Side-chain swaps in a minibinder designed against SpoVG

The target is a septation protein of the SpoVG family from Fournierella.

Target sequence: MKIGIKNFKLTGPAAGTLRATADVQLAYSNGRKLLTIRDAKVIEGKEGLFVSLPSIKRGERYLHLVVVEDLELEEKIKTLLLGQYVLEAGKKEGKKQ

Starting binder sequence: NFFFFFFFFFFLSSSSSAGLRRELEQQQQMFEQMLEEYERNGGKPSPRFERRLRSMLRYLRRAIRRA

Backbone model:
């Protein structure tokens, strides 16, 4: 299983705790596409950065639209997104001035 | 440019078919090296970069325990 990050975007200052968005593409080892998860988010919480997969608000609670049942796959997706955010944000800050 | 080298190694390791634990440990080593380089460069690019690195390393430590 190959994981690709597509349409990665850093957010601006007005986005509150949202730090980045991206689409996550899953493909077989031969490159044939399996699934694209659109609009995954990197969020800065009180206890650190975390990943939020697509969800909608229903009443006072959130319902996740995508659940990755394979725990190893879920961890690989989250780690890849977080790592890319750290690298991209650092690269952007290094280019200031 | 040291960010270019870290991007290259990050994407290379994330394309590996290695097991989860090994992949996480490789990423931990990479981000640890980035933190060391940050300290050698007199705190460049910023304290926010250091905060993000430490947050990522904390996340990876927890993830490795679960793997």
């Amino acid at each position: 299983m190959k994981i690709g990050i597509k349409n990665f975007k850093l957010t601006g200052p007005a986005a509150g705790t949202l730090r980045a968005t991206a689409d996550v593409q899953l493909a077989y080892s031969n490159g044939r596409k399996l699934l694209t998860i659109r609009d995954a988010k990197v969020i800065e919480g009180k206890e650190g950065l975390f990943v939020s997969l697509p969800s909608i608000k229903r009443g006072e609670r959130y319902l996740h639209l995508v659940v990755v049942e394979d725990l190893e796959l879920e961890e690989k997706i989250k780690t890849l997104l977080l790592g890319q955010y750290v690298l991209e944000a650092g690269k952007k800050e290094g280019k200031k001035q | 440019n040291f960010f270019f080298f870290f991007f290259f190694f990050f994407f290379l390791s994330s394309s590996s078919s290695a097991g989860l634990r090994r992949e996480l440990e490789q990423q931990q080593q990479m981000f640890e090296q980035m933190l060391e380089e940050y300290e050698r460069n007199g705190g460049k690019p910023s304290p926010r970069f250091e905060r993000r690195l430490r947050s990522m390393l904390r996340y990876l430590r927890r993830a490795i325990r679960r793997a």

Every structure and outcome described here is a computational prediction, and none has been measured.

The first variant puts phenylalanine in place of the binder's Leu12 and histidine in place of Tyr59, and it is expected to enhance affinity. Position 12, in the long N-terminal loop, makes no lasting contact with either side chain. On helix 2, Tyr59 donates a hydrogen bond to target Glu75 and lies against Leu82. The smaller histidine keeps both interactions and, with two ring nitrogens, also bonds to target Thr79. That added bond is a plausible source of the gain, although the swaps are not tested separately. Both are carried forward as the baseline.

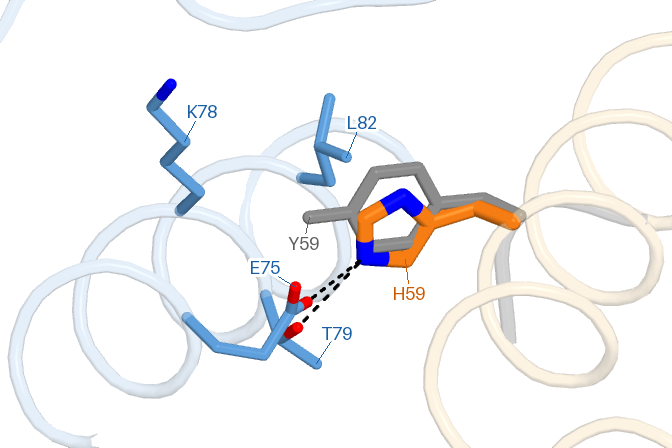
Histidine (orange) in place of binder Tyr59 (gray), with target Glu75, Lys78, Thr79 and Leu82 in blue. These views use one predicted model apiece and draw its polar contacts as dashes; some don't hold up in repeat predictions, and the text doesn't count them.

With leucine in place of Phe10 and tyrosine in place of Pro45, the design is a poorer predicted binder than the baseline. Both are loop positions. Phe10 covers target Leu80, Gly83 and Leu87, and Pro45 rests against target Glu93, whereas neither replacement holds a steady contact. Binder Phe3 also leaves target Gly90 and Lys91, suggesting a wider loosening of the N-terminal loop.

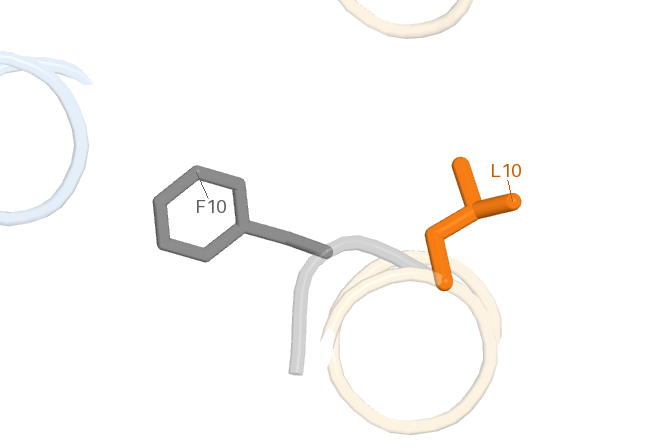
Leucine in place of Phe10, with the old binder overlaid on the new pose and no target residue near enough to draw.

Asparagine in place of Phe3, together with valine in place of Phe10, is expected to reduce affinity. The smaller side chains give up the contacts of Phe3 with target Gly90 and Lys91 and of Phe10 with the patch around Leu80. The pose moves, and binder Phe7 and Phe11 lose contacts too. In this arrangement the aromatic rings appear to hold the loop against the target helix collectively.

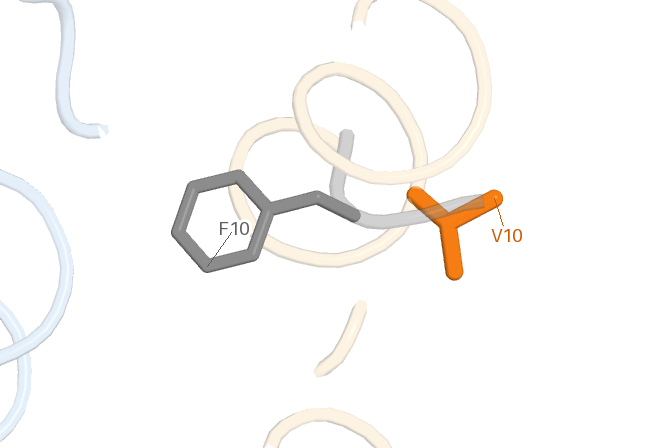
Valine in place of Phe10, with the old binder superimposed on the new pose and no target residue within drawing range.

A variant with leucine in place of Phe6 and tyrosine in place of Ser55 scores far below the baseline. Phe6 only grazes target Leu87, so little is lost there directly. Ser55, on helix 2, forms a hydrogen bond with the backbone of target Leu49. Tyrosine lies against Gly48 and Leu49 but loses that bond, probably because its hydroxyl sits too far from the helix. Binder Phe3 again detaches.

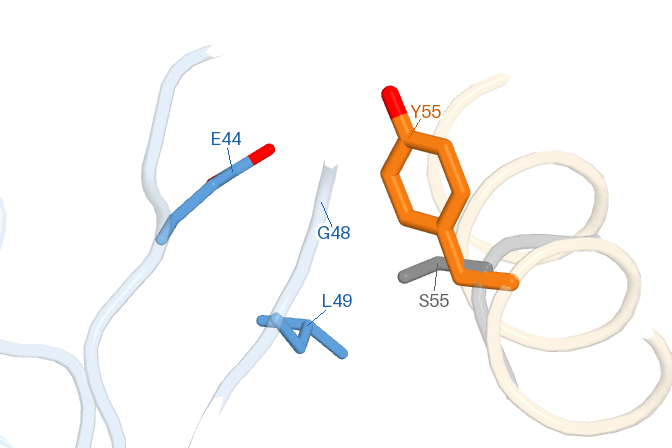
Tyrosine in place of Ser55, beside target Glu44, Gly48 and Leu49.

Histidine in place of Leu24 and tyrosine in place of Met30, both on helix 1, are expected to reduce affinity sharply. In the baseline, Leu24 sits against target Glu75 and Thr79, and Met30 brushes Leu87. The variant cannot be placed reliably on the target, so its contacts are unknown. A polar ring may be a poor substitute for the close-fitting leucine, but the tyrosine could also be responsible.

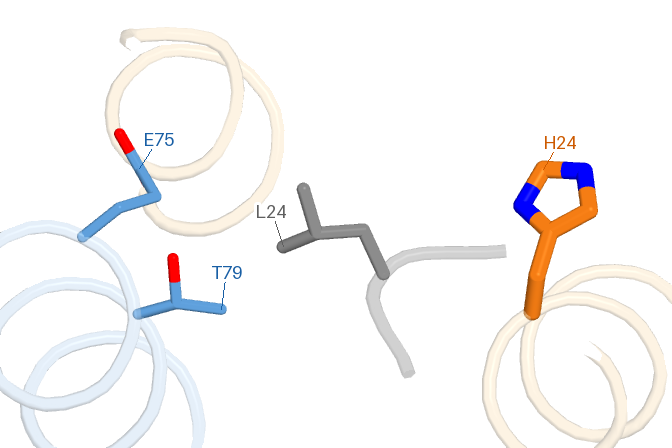
Histidine in place of Leu24, with the variant overlaid on the earlier pose near target Glu75 and Thr79.

The next variant has glutamine in place of Glu23, leucine in place of Met56 and isoleucine in place of Arg62. It is a much poorer predicted binder, and no dependable complex emerges. Glutamine lacks the charge for the salt bridge between Glu23, on helix 1, and target Lys76. On helix 2, branched leucine may fit less well than flexible methionine over target Leu82, Gly83 and Val86, while Arg62 has only a marginal contact with Glu47 to lose. The separate effects cannot be resolved.

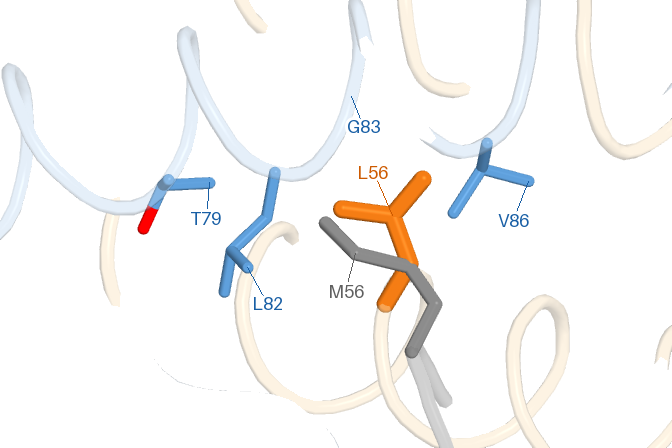
Leucine in place of Met56, with target Thr79, Leu82, Gly83 and Val86.

Placing histidine at Leu20 and lysine at Ser46 gives a design that scores well below the baseline. On helix 1, His20 touches the same target residues as leucine, namely Glu72, Glu75 and Lys76. The clearer change is in the loop before helix 2, where Ser46 donates a hydrogen bond to target Glu93. Lysine forms no salt bridge in its stead and only skims Gly94, which suggests that a short donor suits this site better than a long, charged one. Binder Phe3 and Phe7 also lose contacts.

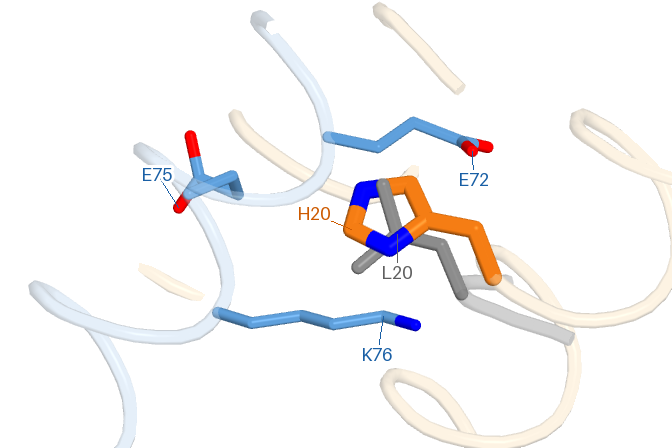
Histidine in place of Leu20, next to target Glu72, Glu75 and Lys76.

Leucine in place of both Phe10 and Pro45 is expected to reduce affinity. Leu10 makes only slight contact with target Gln84 instead of covering Leu80, Gly83 and Leu87, and Leu45 does not retain the contact with Glu93. Binder Phe6 settles onto target Leu87, but this apparently does not compensate.

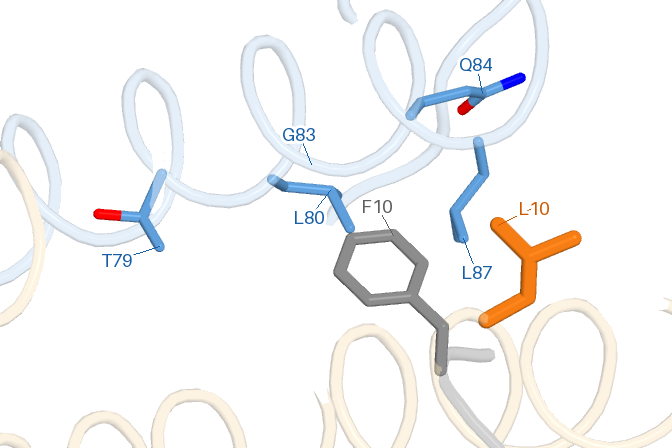
Leucine in place of Phe10, with target Thr79, Leu80, Gly83, Gln84 and Leu87.

Lysine in place of Arg52 and phenylalanine in place of Leu60, both on helix 2, make a far poorer predicted binder. Arg52 lies along target Tyr85, Val86 and Ala89, bonds to Tyr85 and forms a salt bridge with Glu93. Lysine keeps the Tyr85 bond but pairs with target Glu44 instead, bringing its positive charge close to Arg19. Position 60 is barely in contact with target Thr79 before or after. The pose shifts and the N-terminal loop rearranges, so charge repulsion is only one possible cause.

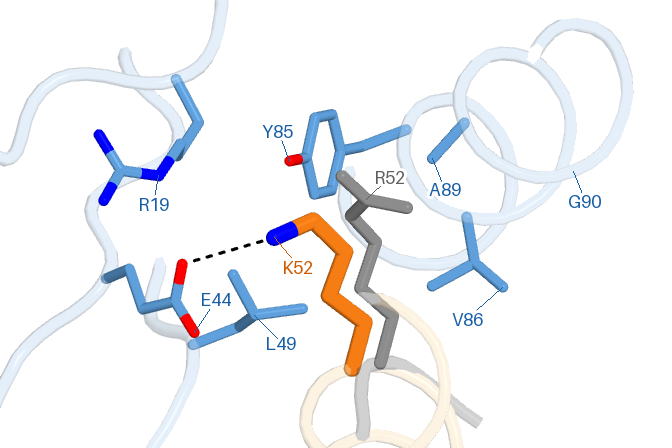
Lysine in place of Arg52, among target residues including Arg19, Glu44, Tyr85 and Ala89.

With glutamine in place of Phe3 and histidine in place of Met34, predicted affinity falls steeply. The swaps remove a loop ring from target Gly90 and Lys91 and a helix 1 methionine from target Leu87. Polar replacements plausibly cover these surfaces less well, but the modelled complex is too uncertain to show what they do.

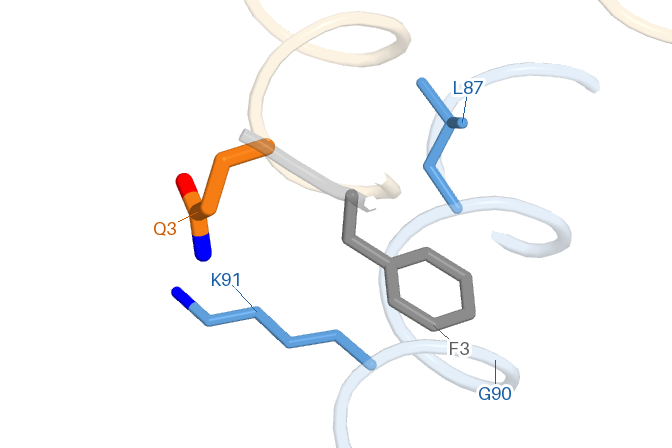
Glutamine in place of Phe3, with the variant superimposed on the earlier pose near target Leu87, Gly90 and Lys91.

Another variant combines phenylalanine in place of Leu20, glutamine in place of Phe31 and asparagine in place of Arg52, and it scores far below the baseline. Phe20 preserves the leucine's contacts. Gln31, on helix 1, abandons the patch of target Gly83, Val86 and Leu87, where the absence of a side chain on glycine leaves room for a flat ring. Asn52 touches target Leu49 and Val86 but loses the bonds to Tyr85 and Glu93, and the pose changes. Loss of hydrophobic burial at position 31 is a likely contributor.

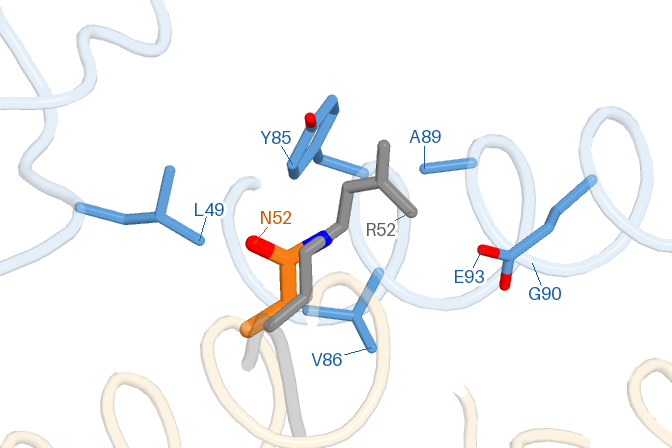
Asparagine in place of Arg52, with target residues including Leu49, Tyr85, Val86 and Glu93.

Threonine in place of Phe11, tyrosine in place of Pro45 and alanine in place of Arg52 together yield a better predicted binder. Thr11 leaves target Gln84 and lightly touches Met1. Tyr45 now lies against target Glu93, and Ala52 keeps only a nonpolar contact with Tyr85. The binder adopts a new pose in which the Ser46 backbone gains a hydrogen bond to Glu93, binder Arg48 meets target Arg19 despite their like charges, and Phe3 and Phe7 give up contacts. The small alanine may let helix 2 reseat, but no swap can be credited alone, and Tyr45 also appeared in a losing variant. All three join the baseline.

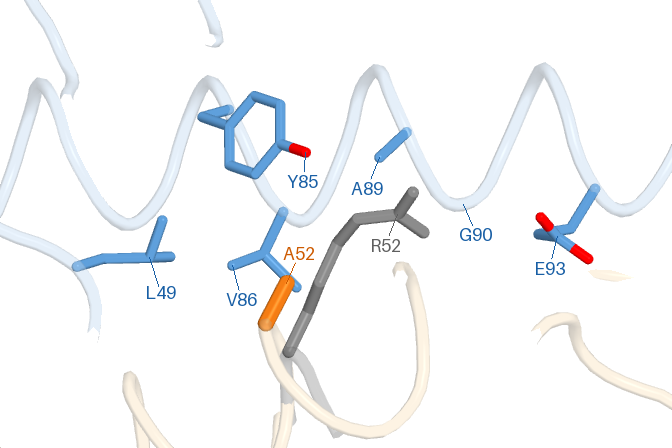
Alanine in place of Arg52, with target residues including Tyr85, Val86, Ala89 and Glu93.

Against this new baseline, glutamine in place of Leu24 and methionine in place of Ser55 are expected to reduce affinity greatly. No trustworthy pose results. Methionine has no hydroxyl to bond to the backbone of target Leu49, and glutamine puts a polar group where leucine meets target Thr79. Both positions also featured in earlier losses, though always alongside other swaps.

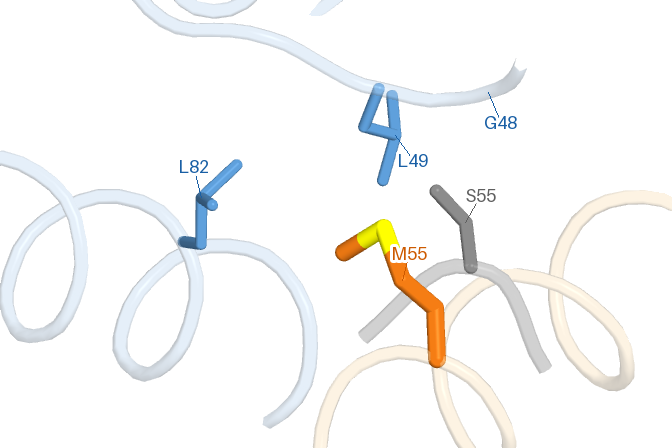
Methionine in place of Ser55, near target Gly48, Leu49 and Leu82.

Valine in place of Phe6 with tyrosine in place of Leu20 scores about level with the baseline. Position 6 is off the interface in both. Tyr20 keeps the contact with target Lys76 and trades Glu72 for a hydrogen bond to Glu75. Meanwhile binder His59 loses its own bond to Glu75, and Leu24 leaves target Thr79 as Phe12 reaches it. The gains and losses seem to cancel, and the baseline is unchanged.

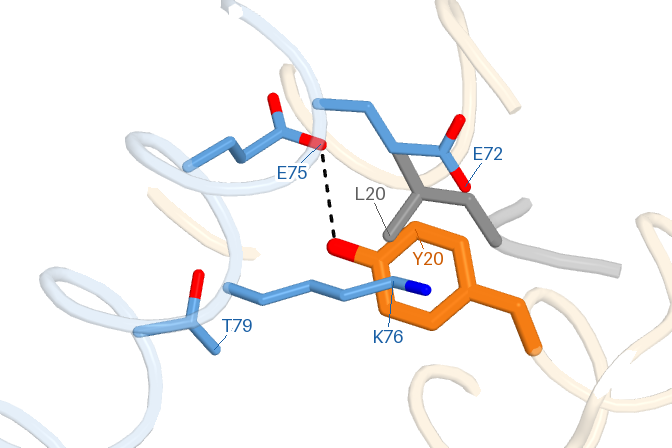
Tyrosine in place of Leu20, with target Glu72, Glu75, Lys76 and Thr79.

Leucine in place of Phe10 and phenylalanine in place of Arg48 give a markedly poorer predicted binder. Leu10 loses the contact with target Leu80. On helix 2, Phe48 removes the like-charge pairing with target Arg19 and touches both Arg19 and Tyr85, which might seem favorable. However, the pose shifts and binder Ala52 parts from Tyr85. The contacts do not readily explain so large a drop.

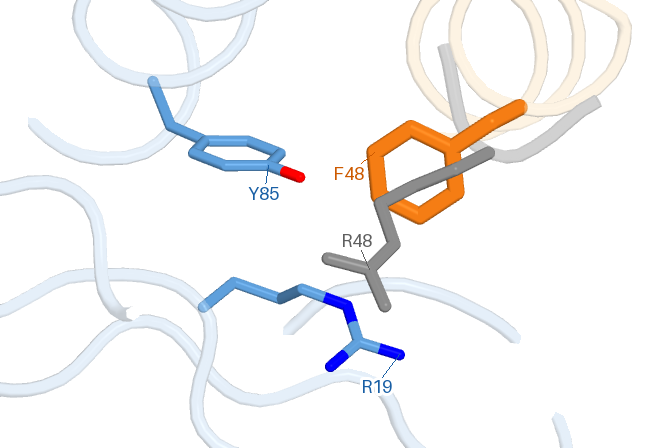
Phenylalanine in place of Arg48, beside target Arg19 and Tyr85.

Pairing leucine in place of Phe10 with tyrosine in place of Leu20 leaves predicted affinity essentially unchanged. Tyr20 again bonds to target Glu75 while His59 loses that bond. In a shifted pose, Leu10 contacts target Gly83 and Leu87 and forms a backbone hydrogen bond to Gln84, and binder Thr11 and Phe12 bond to the backbone of target Ile3. Leucine can therefore be tolerated at position 10, perhaps when the loop finds other support. Neither swap is retained.

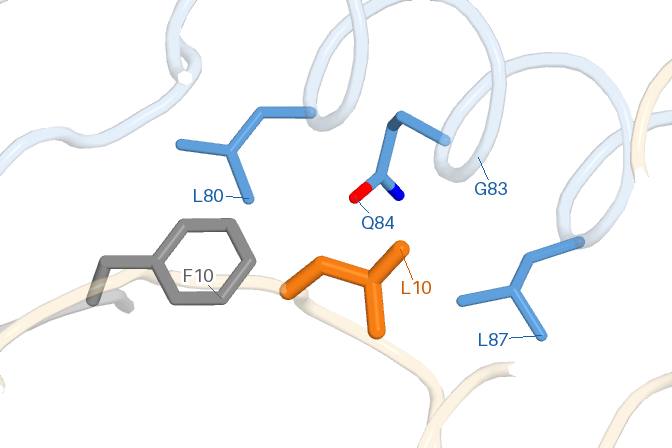
Leucine in place of Phe10, with the old binder overlaid on the new pose near target Leu80, Gly83, Gln84 and Leu87.

The best design carries Thr11, Phe12, Tyr45, Ala52 and His59. It is a far better predicted binder than the starting design, and its interface is modelled with confidence.

Final binder sequence: NFFFFFFFFFTFSSSSSAGLRRELEQQQQMFEQMLEEYERNGGKYSPRFERALRSMLRHLRRAIRRA

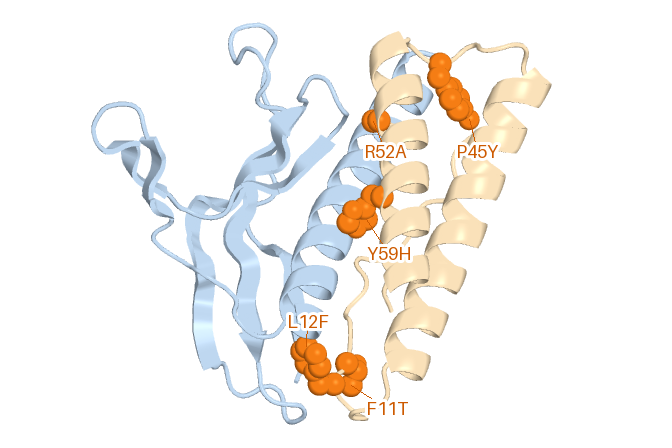
The final complex, with the target in pale blue, the binder in pale orange and the side chains that differ from the start as orange spheres.

The predictions favor a binder that covers the target's helical face with nonpolar side chains and anchors the edges with compact hydrogen-bonding groups. Binder Phe31 and Met56 cover target Leu82, Gly83, Val86 and Leu87, Phe49 continues toward Ala89 and Gly90, and Leu24 meets Thr79. Around them, binder His59 bonds to target Glu75 and Thr79, Ser55 to the Leu49 backbone and Ser46 to Glu93. Alanine at position 52 is favored in combination with Thr11 and Tyr45. In the N-terminal loop, binder Phe10 rests on target Leu80 and Phe12 on Ile3 and Lys76, although this segment adopts varied arrangements. Position 20 accepts leucine or tyrosine, and position 6 appears tolerant.

The models disfavor variants with polar residues at binder positions 24 and 31, long or bulky side chains replacing Ser46 or Ser55, or a swap at Met56. Because every variant carries several swaps, these preferences remain inferences. Adding a hydrogen bond while losing another to the same partner, or removing an apparent charge repulsion, does not by itself guarantee higher predicted affinity.